# Side-chain replacements in a nanobody against GIMAP8

The starting design was a 119-residue nanobody, modelled with its CDRs across a short strand and the neighbouring helices of GTPase IMAP family member 8 (GIMAP8) from Percomorphaceae.

Target sequence, possibly a single domain: MMKTEETEQLTDVSEPVKPEVRIVLLGRSRAGKSASGNTILSNDDAFDTPQRTEKCQKVTGNFGGQNVVVVDTPGLFNIKLREDDVVTEIKESISSAYPGPHMFLLVVSVDDKFTEEQQETVKIIQRTFGKNTMTYTMVLFTYGEELKKKKTTIEQFIGKSSKLQDLIVQCEWKYHVFDNEHGSPNQVTDLLQKINRRIDLTGSHYTMEMLKEAEKALQQPQQQVPDAWLGI

Starting nanobody: QGQLVESGGGLVQPGGSLRLSCADAGSTSNTFAMAWYRQAPGKERELVARIWNGGSTYYADFVKGRFTISRDNAKSTLYLQMNSLKPEDTAMYYCARVDTRDGWGDVYWGQGTRVTVSA

Computed backbone of the complex, before any changes:
């Protein structure tokens, strides 16, 4: 009886293996959140993009020899769900990305209709996750192909909206652009390099303790969420 | 890299005016935005005004209408014109510059200039 040698996996890595990266996708319904998760995982079937996401879904993949955990969440302003139920499910994303996400990707469409719903989504996320949220948040702009059609750059696009400027400032100037339809594979490589650089600089991730602190701050009268947390 | 040097602070009576300057001797073509922040004793640092490389401006609600941010790109100098000053405006005022590199901003701070508004 001979065991097959096929149980031994070949790692084709020309560089040191990087630690696992844990990502939570946040945003309003239909901003391209689930499609962005599929792009990161190089798997169009990882998350169901025709359907609105109603519960957190965790998928683990591998990109360039690095394990990548992606947790997709319900979108805010989903017409089939109550906001309180969405917020509760979004909080579960911290446990789904155990021991906690390295990065929240706040998905924002570059659609010309930057709605009040998109702006309110940011406020809800800040209230939910507290003052530490933005340190661990990168804005992921979707529909990047629309920028080429308009002959503009993402920086010019941001510069035309004070609300987007505020968001980028709150996220400590971290942003990235996806084209989920026809984008280069380099867009994922570049995203993961940015995230890995942040992990190297901080050596940390968002924690359950941070979530508990955010919940306590909302319940204390003199500790209302500071304006800095809400993007003022 | 880049040195930000604020000036123009001082003691002024309520209702008075000051013009703050921030010289950026190490200016760069990668500058995304510049801003003024302030920090009063016992309070957190807070945004006063911001100007983007394309000229778009933002003002915090508490200073809108009284302050004007501007930049002279030829001199690499940021300004804050402060009018109708109130005692509540007493703080250290800081200049900040943000340089972008591939969607990753680096923030540089000056040492600050003190503004005191009192009778």
């Amino acid at each position: 009886m001979m065991k097959t040698e096929e149980t031994e996996q070949l790692t084709d890595v020309s560089e040191p293996v990087k630690p696992e990266v844990r990502i939570v996708l946040l945003g309003r319904s239909r901003a391209g959140k689930s499609a962005s998760g599929n792009t990161i995982l190089s798997n169009d079937d990882a998350f169901d993009t025709p359907q609105r996401t109603e519960k957190c879904q965790k998928v683990t993949g591998n990109f360039g020899g690095q394990n990548v955990v992606v947790v997709d969440t319900p979108g805010l302003f989903n017409i089939k769900l109550r906001e309180d139920d969405v917020v509760t499910e979004i909080k579960e994303s911290i446990s789904s990305a155990y021991p906690g996400p390295h990065m929240f990707l706040l998905v924002v469409s570059v659609d010309d209709k930057f709605t009040e719903e998109q702006q309110e989504t940011v406020k809800i996320i800040q209230r939910t996750f507290g003052k530490n949220t933005m340190t661990y948040t990168m804005v992921l702009f979707t529909y990047g192909e629309e920028l080429k059609k308009k002959k503009t750059t993402i920086e010019q696009f941001i510069g035309k909206s004070s609300k987007l400027q505020d968001l980028i400032v709150q996220c400590e100037w971290k942003y990235h652009v996806f084209d989920n339809e026809h984008g280069s594979p380099n867009q994922v490589t570049d995203l993961l390099q940015k995230i890995n650089r942040r992990i190297d600089l901080t050596g940390s991730h968002y924690t359950m303790e941070m979530l508990k602190e955010a919940e306590k701050a909302l319940q204390q009268p003199q500790q209302q969420v500071p304006d800095a947390w809400l993007g003022i | 890299q880049g040195q930000l040097v604020e000036s123009g602070g001082g003691l002024v009576q309520p209702g008075g005016s000051l013009r703050l300057s921030c010289a950026d001797a190490g200016s760069t073509s990668n500058t995304f935005a510049m801003a003024w922040y302030r920090q009063a004793p016992g309070k957190e640092r807070e945004l006063v005004a911001r100007i983007w490389n394309g000229g778009s401006t933002y003002y915090a609600d508490f200073v809108k209408g009284r302050f004007t941010i501007s930049r002279d790109n030829a001199k690499s100098t940021l300004y804050l014109q402060m009018n109708s000053l109130k005692p509540e405006d007493t703080a250290m005022y800081y200049c900040a510059r943000v340089d972008t590199r591939d969607g990753w901003g680096d923030v540089y701070w000056g040492q600050g200039t003190r503004v005191t508004v009192s009778a």

Numbering is sequential along each chain rather than by an antibody scheme, and every residue named here above 119 is the target's.

The nanobody's F32, A33, W52 and V98 surrounded target W173. In CDR2, R50 formed a salt bridge with D166, while CDR3 paired its backbone with W173 and Y175 through G105 and G103. All structures and effects described here are a model's predictions, plausible but never measured.

Each design was built from the best so far, called the parent.

## W52H

In CDR2, W52 touched I158, Q165 and W173 and hydrogen-bonded to Q165. Given W52H, the model expected essentially unaltered binding, and the parent stayed. Histidine touched only Q165, and the F32–Y175 contact and G105–W173 bond disappeared. Apparently a smaller ring sufficed.

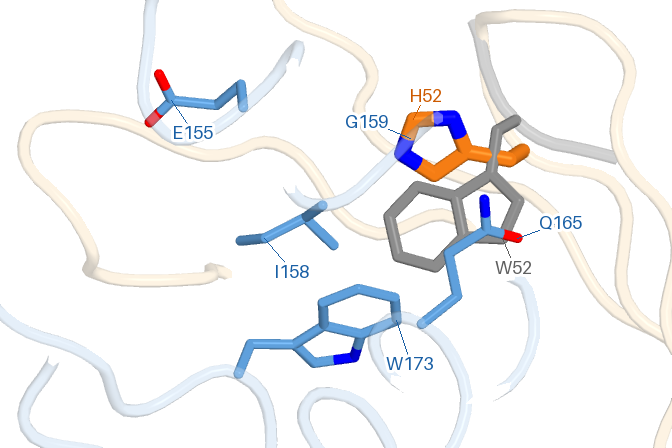
W52H near target I158, Q165 and W173, with the old side chain gray, the new one orange and target residues blue. Throughout, dashed lines are the polar contacts of just the one model drawn; only those that persist from model to model count as bonds in the text.

## G105N

G105 in CDR3 shared a backbone hydrogen bond with W173. Predicted affinity for G105N was about the same, so glycine remained. Asparagine bonded to Y175 and the W173 backbone, but G103 lost its bond to Y175, plausibly an even trade.

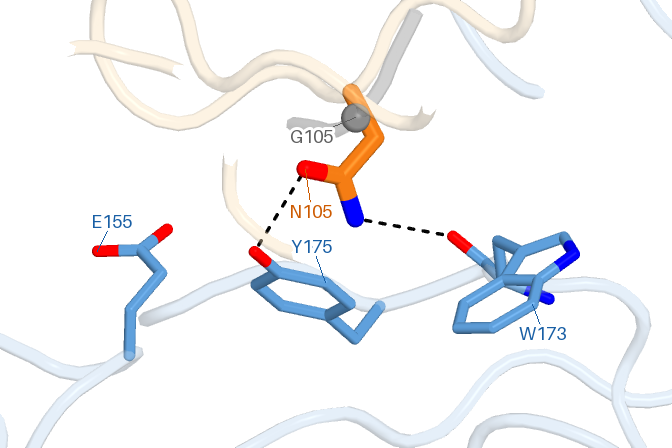
G105N near target W173 and Y175, with the old binder laid onto the new pose.

## F32R, W52Y and W104V

These replacements spanned all three CDRs: F32 lay against E155, W173 and Y175, W52 against I158, Q165 and W173, and W104 against R197, R198 and L201. The mutant was predicted to bind far less avidly than the parent and was dropped. The model could not place it reliably, and no single replacement can be blamed.

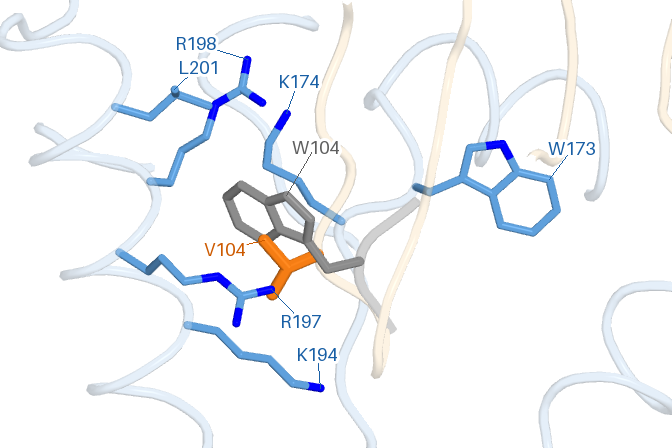
W104V near target R197, R198 and L201.

## R50K

Besides pairing with D166, the binder's R50 leaned on V169. Built from the parent, R50K was computed to be a much weaker binder and was discarded. It had no dependable pose. Lysine keeps the charge, so arginine's reach and forked hydrogen-bonding group probably mattered.

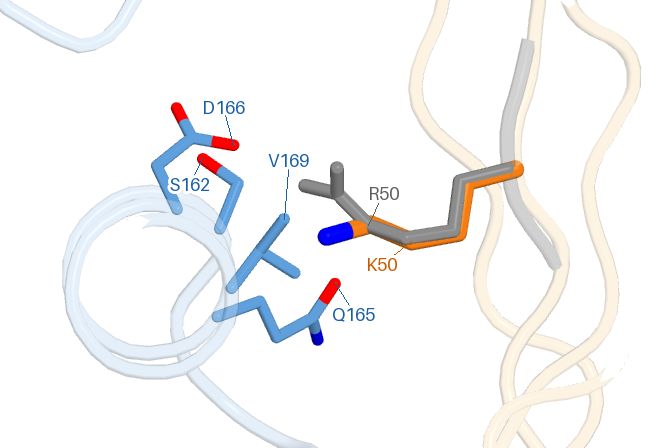
R50K laid onto the parent's pose, near target D166 and V169.

## W104E

The binder's W104 rested on R197, R198 and L201, a basic stretch of helix. In this model, W104E appeared to leave binding no better or worse, and it was not kept. The pose shifted: glutamate touched K194 and formed a salt bridge with R197, while W52 reached V169. Charge pairing may have offset the lost ring.

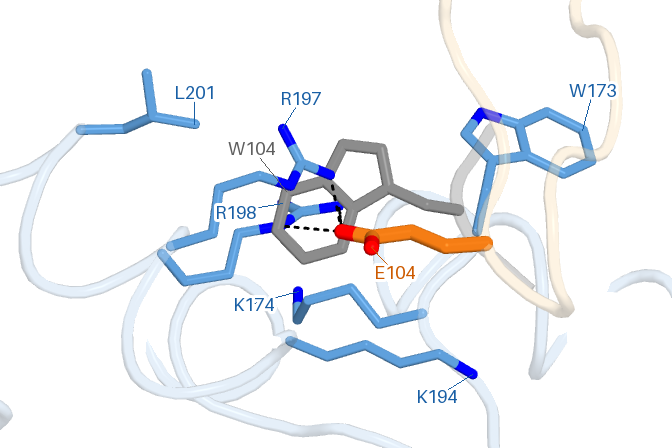
W104E near target K194, R197 and R198.

## V98A

V98 in CDR3 sat against target W173. Given V98A, the model expected diminished binding, so valine stayed. No reliable pose emerged, but removing two methyl groups probably left a gap beside the target's indole.

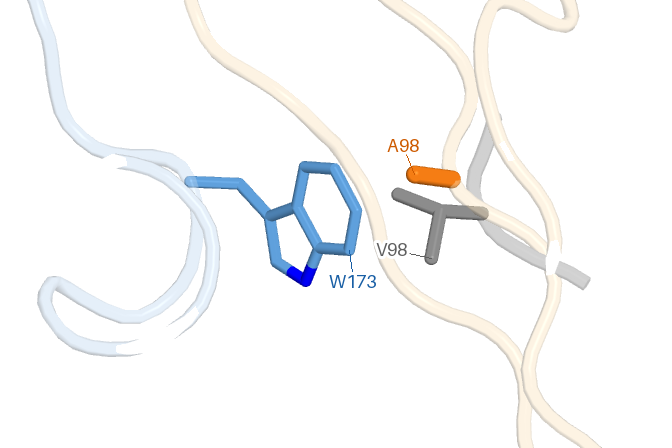
V98A beside target W173.

## G103Y

G103 in CDR3 bonded backbone to backbone with Y175. Predicted affinity for G103Y was compromised, and the parent stood. Its placement was uncertain, though a bulky ring could have crowded this close approach of the chains.

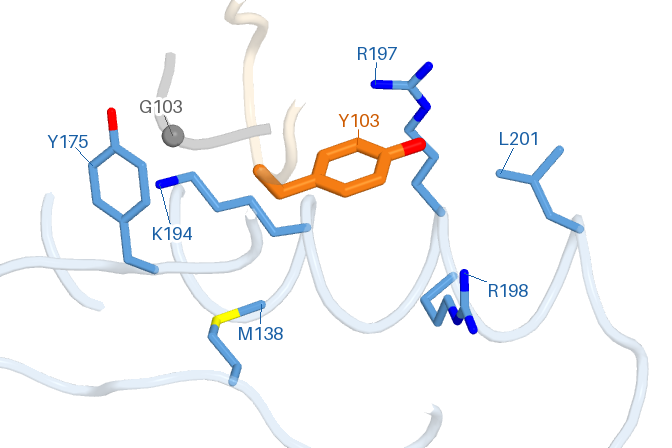
G103Y laid onto the parent's pose, near target Y175, K194 and R197.

## S56T

S56 in CDR2 hydrogen-bonded to Q165. The S56T mutant was expected to bind much as the parent did and was not adopted. Threonine only grazed G159 and Q165, suggesting that the serine's bond contributed little.

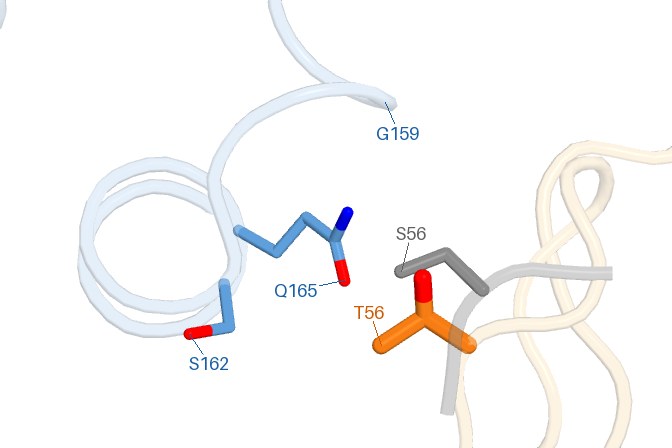
S56T near target G159, S162 and Q165.

## G103L

Leucine next replaced the glycine that paired with target Y175. The G103L variant was the weaker binder in the model and was set aside. It yielded no trustworthy contacts, but a flexible aliphatic chain seemed unwelcome too.

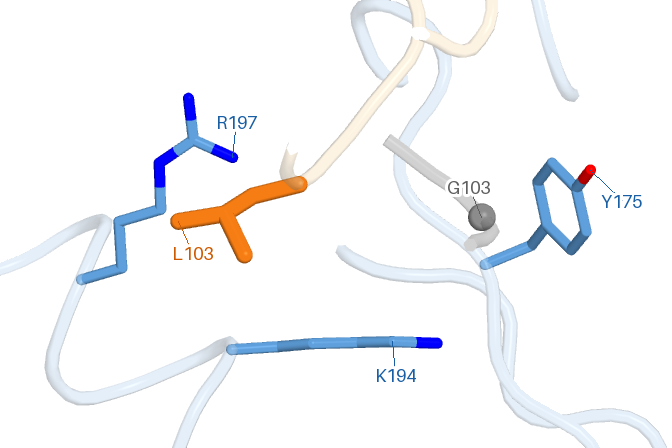
G103L laid onto the parent's pose, near target Y175, K194 and R197.

## G103T

Threonine put a smaller, polar side chain opposite target Y175. In this model, G103T appeared to leave the nanobody worse at binding, so glycine remained. The pose was again unresolved. With three dissimilar side chains disfavored, the position probably needed glycine's small size or backbone freedom.

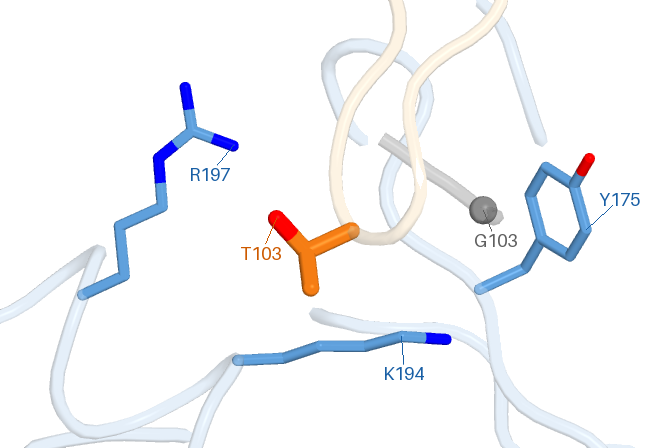
G103T laid onto the parent's pose, near target Y175, K194 and R197.

## D106W

D106 in CDR3 had no consistent contact with the target. Given D106W, the model expected poorer binding, and aspartate was retained. No pose was firm enough to explain this, although losing negative charge near R197 may have mattered.

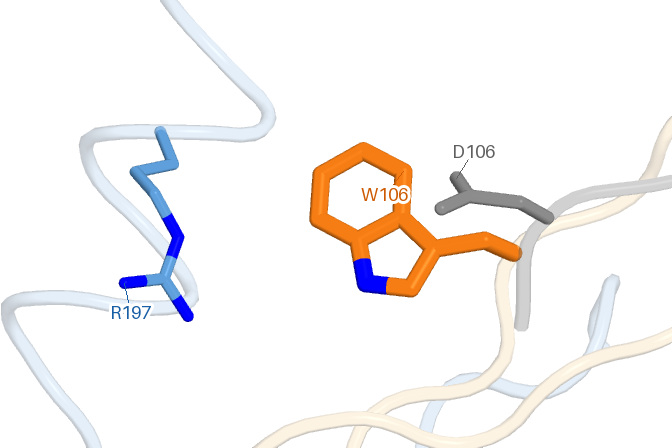
D106W near target R197.

## D102Y, G105R and V107Q

Within CDR3, D102 made a backbone hydrogen bond to K194, G105 paired with W173, and V107 brushed W173. Predicted affinity for the combination was severely compromised, and it was dropped. The model found no settled placement. Added bulk and a more positive loop may have suited the basic helix poorly, but the effects cannot be separated.

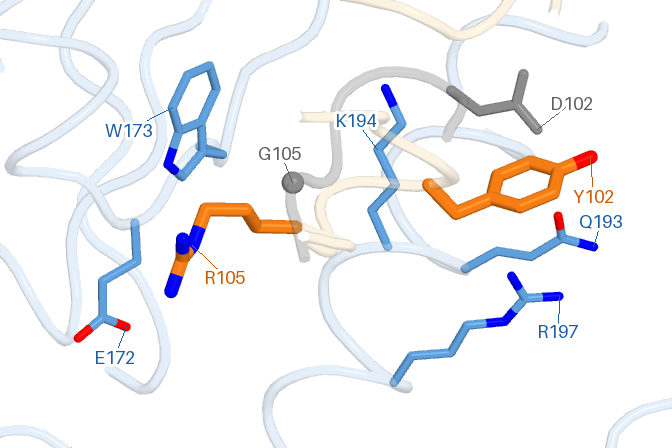
G105R and D102Y near target W173, K194 and R197.

## V98Q

Glutamine replaced the valine lying against target W173. The V98Q mutant was expected to bind less avidly than the parent, which stayed. Its contacts were uncertain, but together with V98A it suggested a need for a snug, nonpolar side chain.

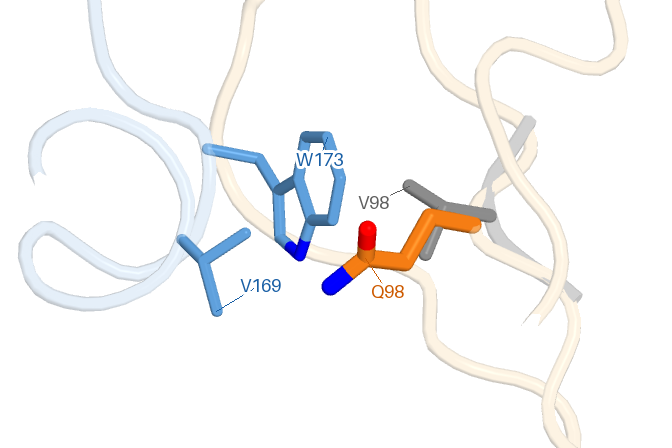
V98Q laid onto the parent's pose, near target V169 and W173.

## G54S

G54 in CDR2 made no lasting target contact. Built from the parent, G54S was predicted to be the stronger binder and became the new parent. Serine touched G159 and hydrogen-bonded to its backbone, while W52 exchanged I158 for V169. The small hydroxyl side chain probably gave CDR2 another anchor on the helix.

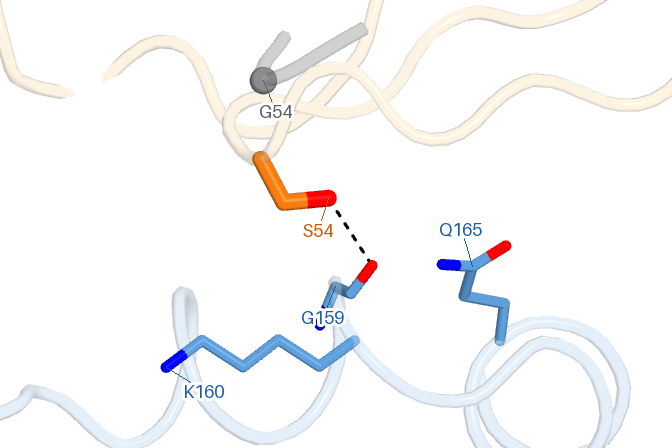
G54S near target G159, K160 and Q165.

## W52F, T57I and Y58A

In CDR2, W52 now touched Q165, V169 and W173 and bonded to Q165, whereas T57 and Y58 had no steady partners. In this model, the replacements appeared to leave the nanobody far better at binding, and all were carried forward with G54S.

F52 kept the same neighbours without the hydrogen bond, I57 stayed clear of the target, and A58 skimmed D166. Framework Y37 gained a hydrogen bond to W173, L47 met V169, and V107 settled against W173. The F32–W173 contact and the T100–Y175 and D102–K194 bonds were lost. A closer fit around V169 and W173 may explain the gain, but no replacement can be credited alone.

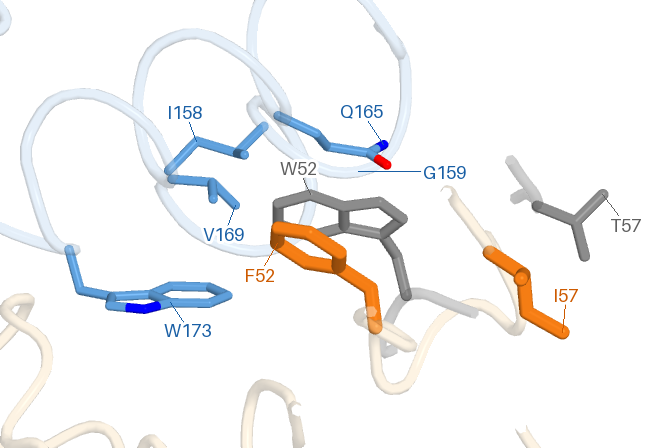
W52F and T57I near target Q165, V169 and W173.

## F52L

The new parent's F52 lay against Q165, V169 and W173. Given F52L, the model expected diminished binding, so phenylalanine stayed. Leucine lost V169 and the R50–D166 salt bridge disappeared, although F32 regained W173. Since histidine had been tolerated earlier, a flat ring may have mattered more than hydrophobicity alone.

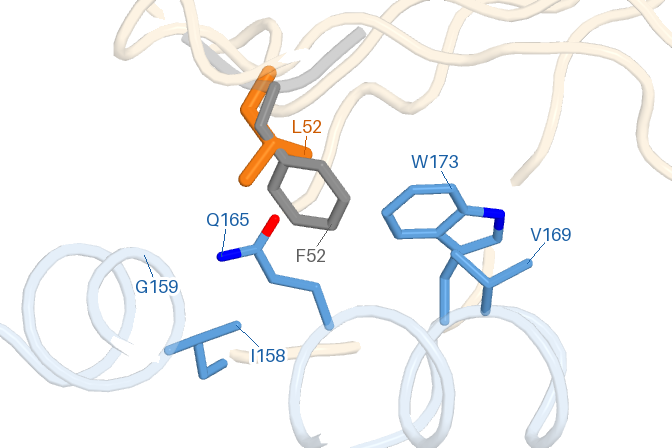
F52L near target Q165, V169 and W173.

## W104S

In this parent, W104 of CDR3 rested against K194. Predicted affinity for W104S was improved, and it was kept. Serine made only glancing contact with W173, K174, K194 and R198, while the S54–G159 and D102–K194 bonds, absent in the parent, returned. Shedding bulk may have let the loops seat better, though glutamate had brought no gain in the starting design.

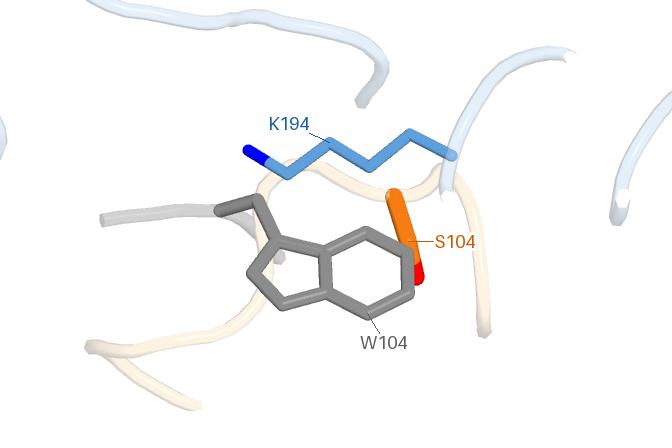
W104S near target K194, with the old binder laid onto the new pose.

## W52F, G54S, T57I, Y58A and W104S together

The best design carried these five replacements and was predicted to bind far better than the start, with a confidently modelled interface.

Final nanobody: QGQLVESGGGLVQPGGSLRLSCADAGSTSNTFAMAWYRQAPGKERELVARIFNSGSIAYADFVKGRFTISRDNAKSTLYLQMNSLKPEDTAMYYCARVDTRDGSGDVYWGQGTRVTVSA

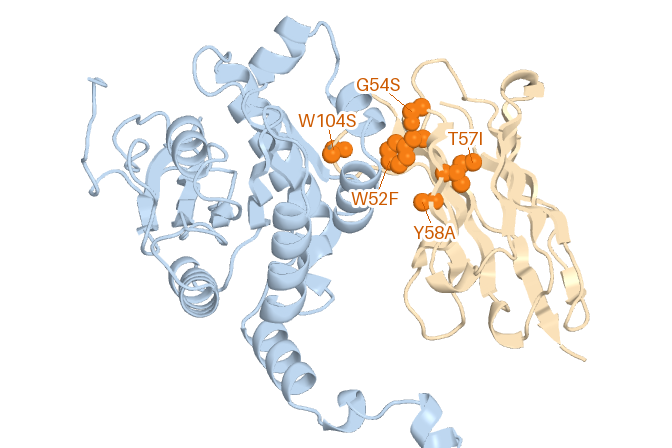
The final complex, with the target pale blue, the binder pale orange and side chains that differ from the start as orange spheres.

## What this target wants from a binder

The predictions favored enclosing target W173 with nonpolar side chains at binder positions 33, 52, 98 and 107, plus a hydrogen bond from Y37. Position 98 did best with valine and position 52 with an aromatic ring. Along the adjacent helix, they favored arginine at 50 for D166 and serine at 54 for G159. I57 and A58 were supported only in combination with F52.

In CDR3, the model favored glycine at 103 for backbone pairing, glycine or asparagine at 105, and a small serine at 104. It also preferred aspartate to tryptophan at 106, where the final design formed salt bridges with R197 and R198.

The replacements to avoid, on these predictions, were lysine at 50, leucine at 52, a smaller or polar residue at 98, and every side chain tried at 103.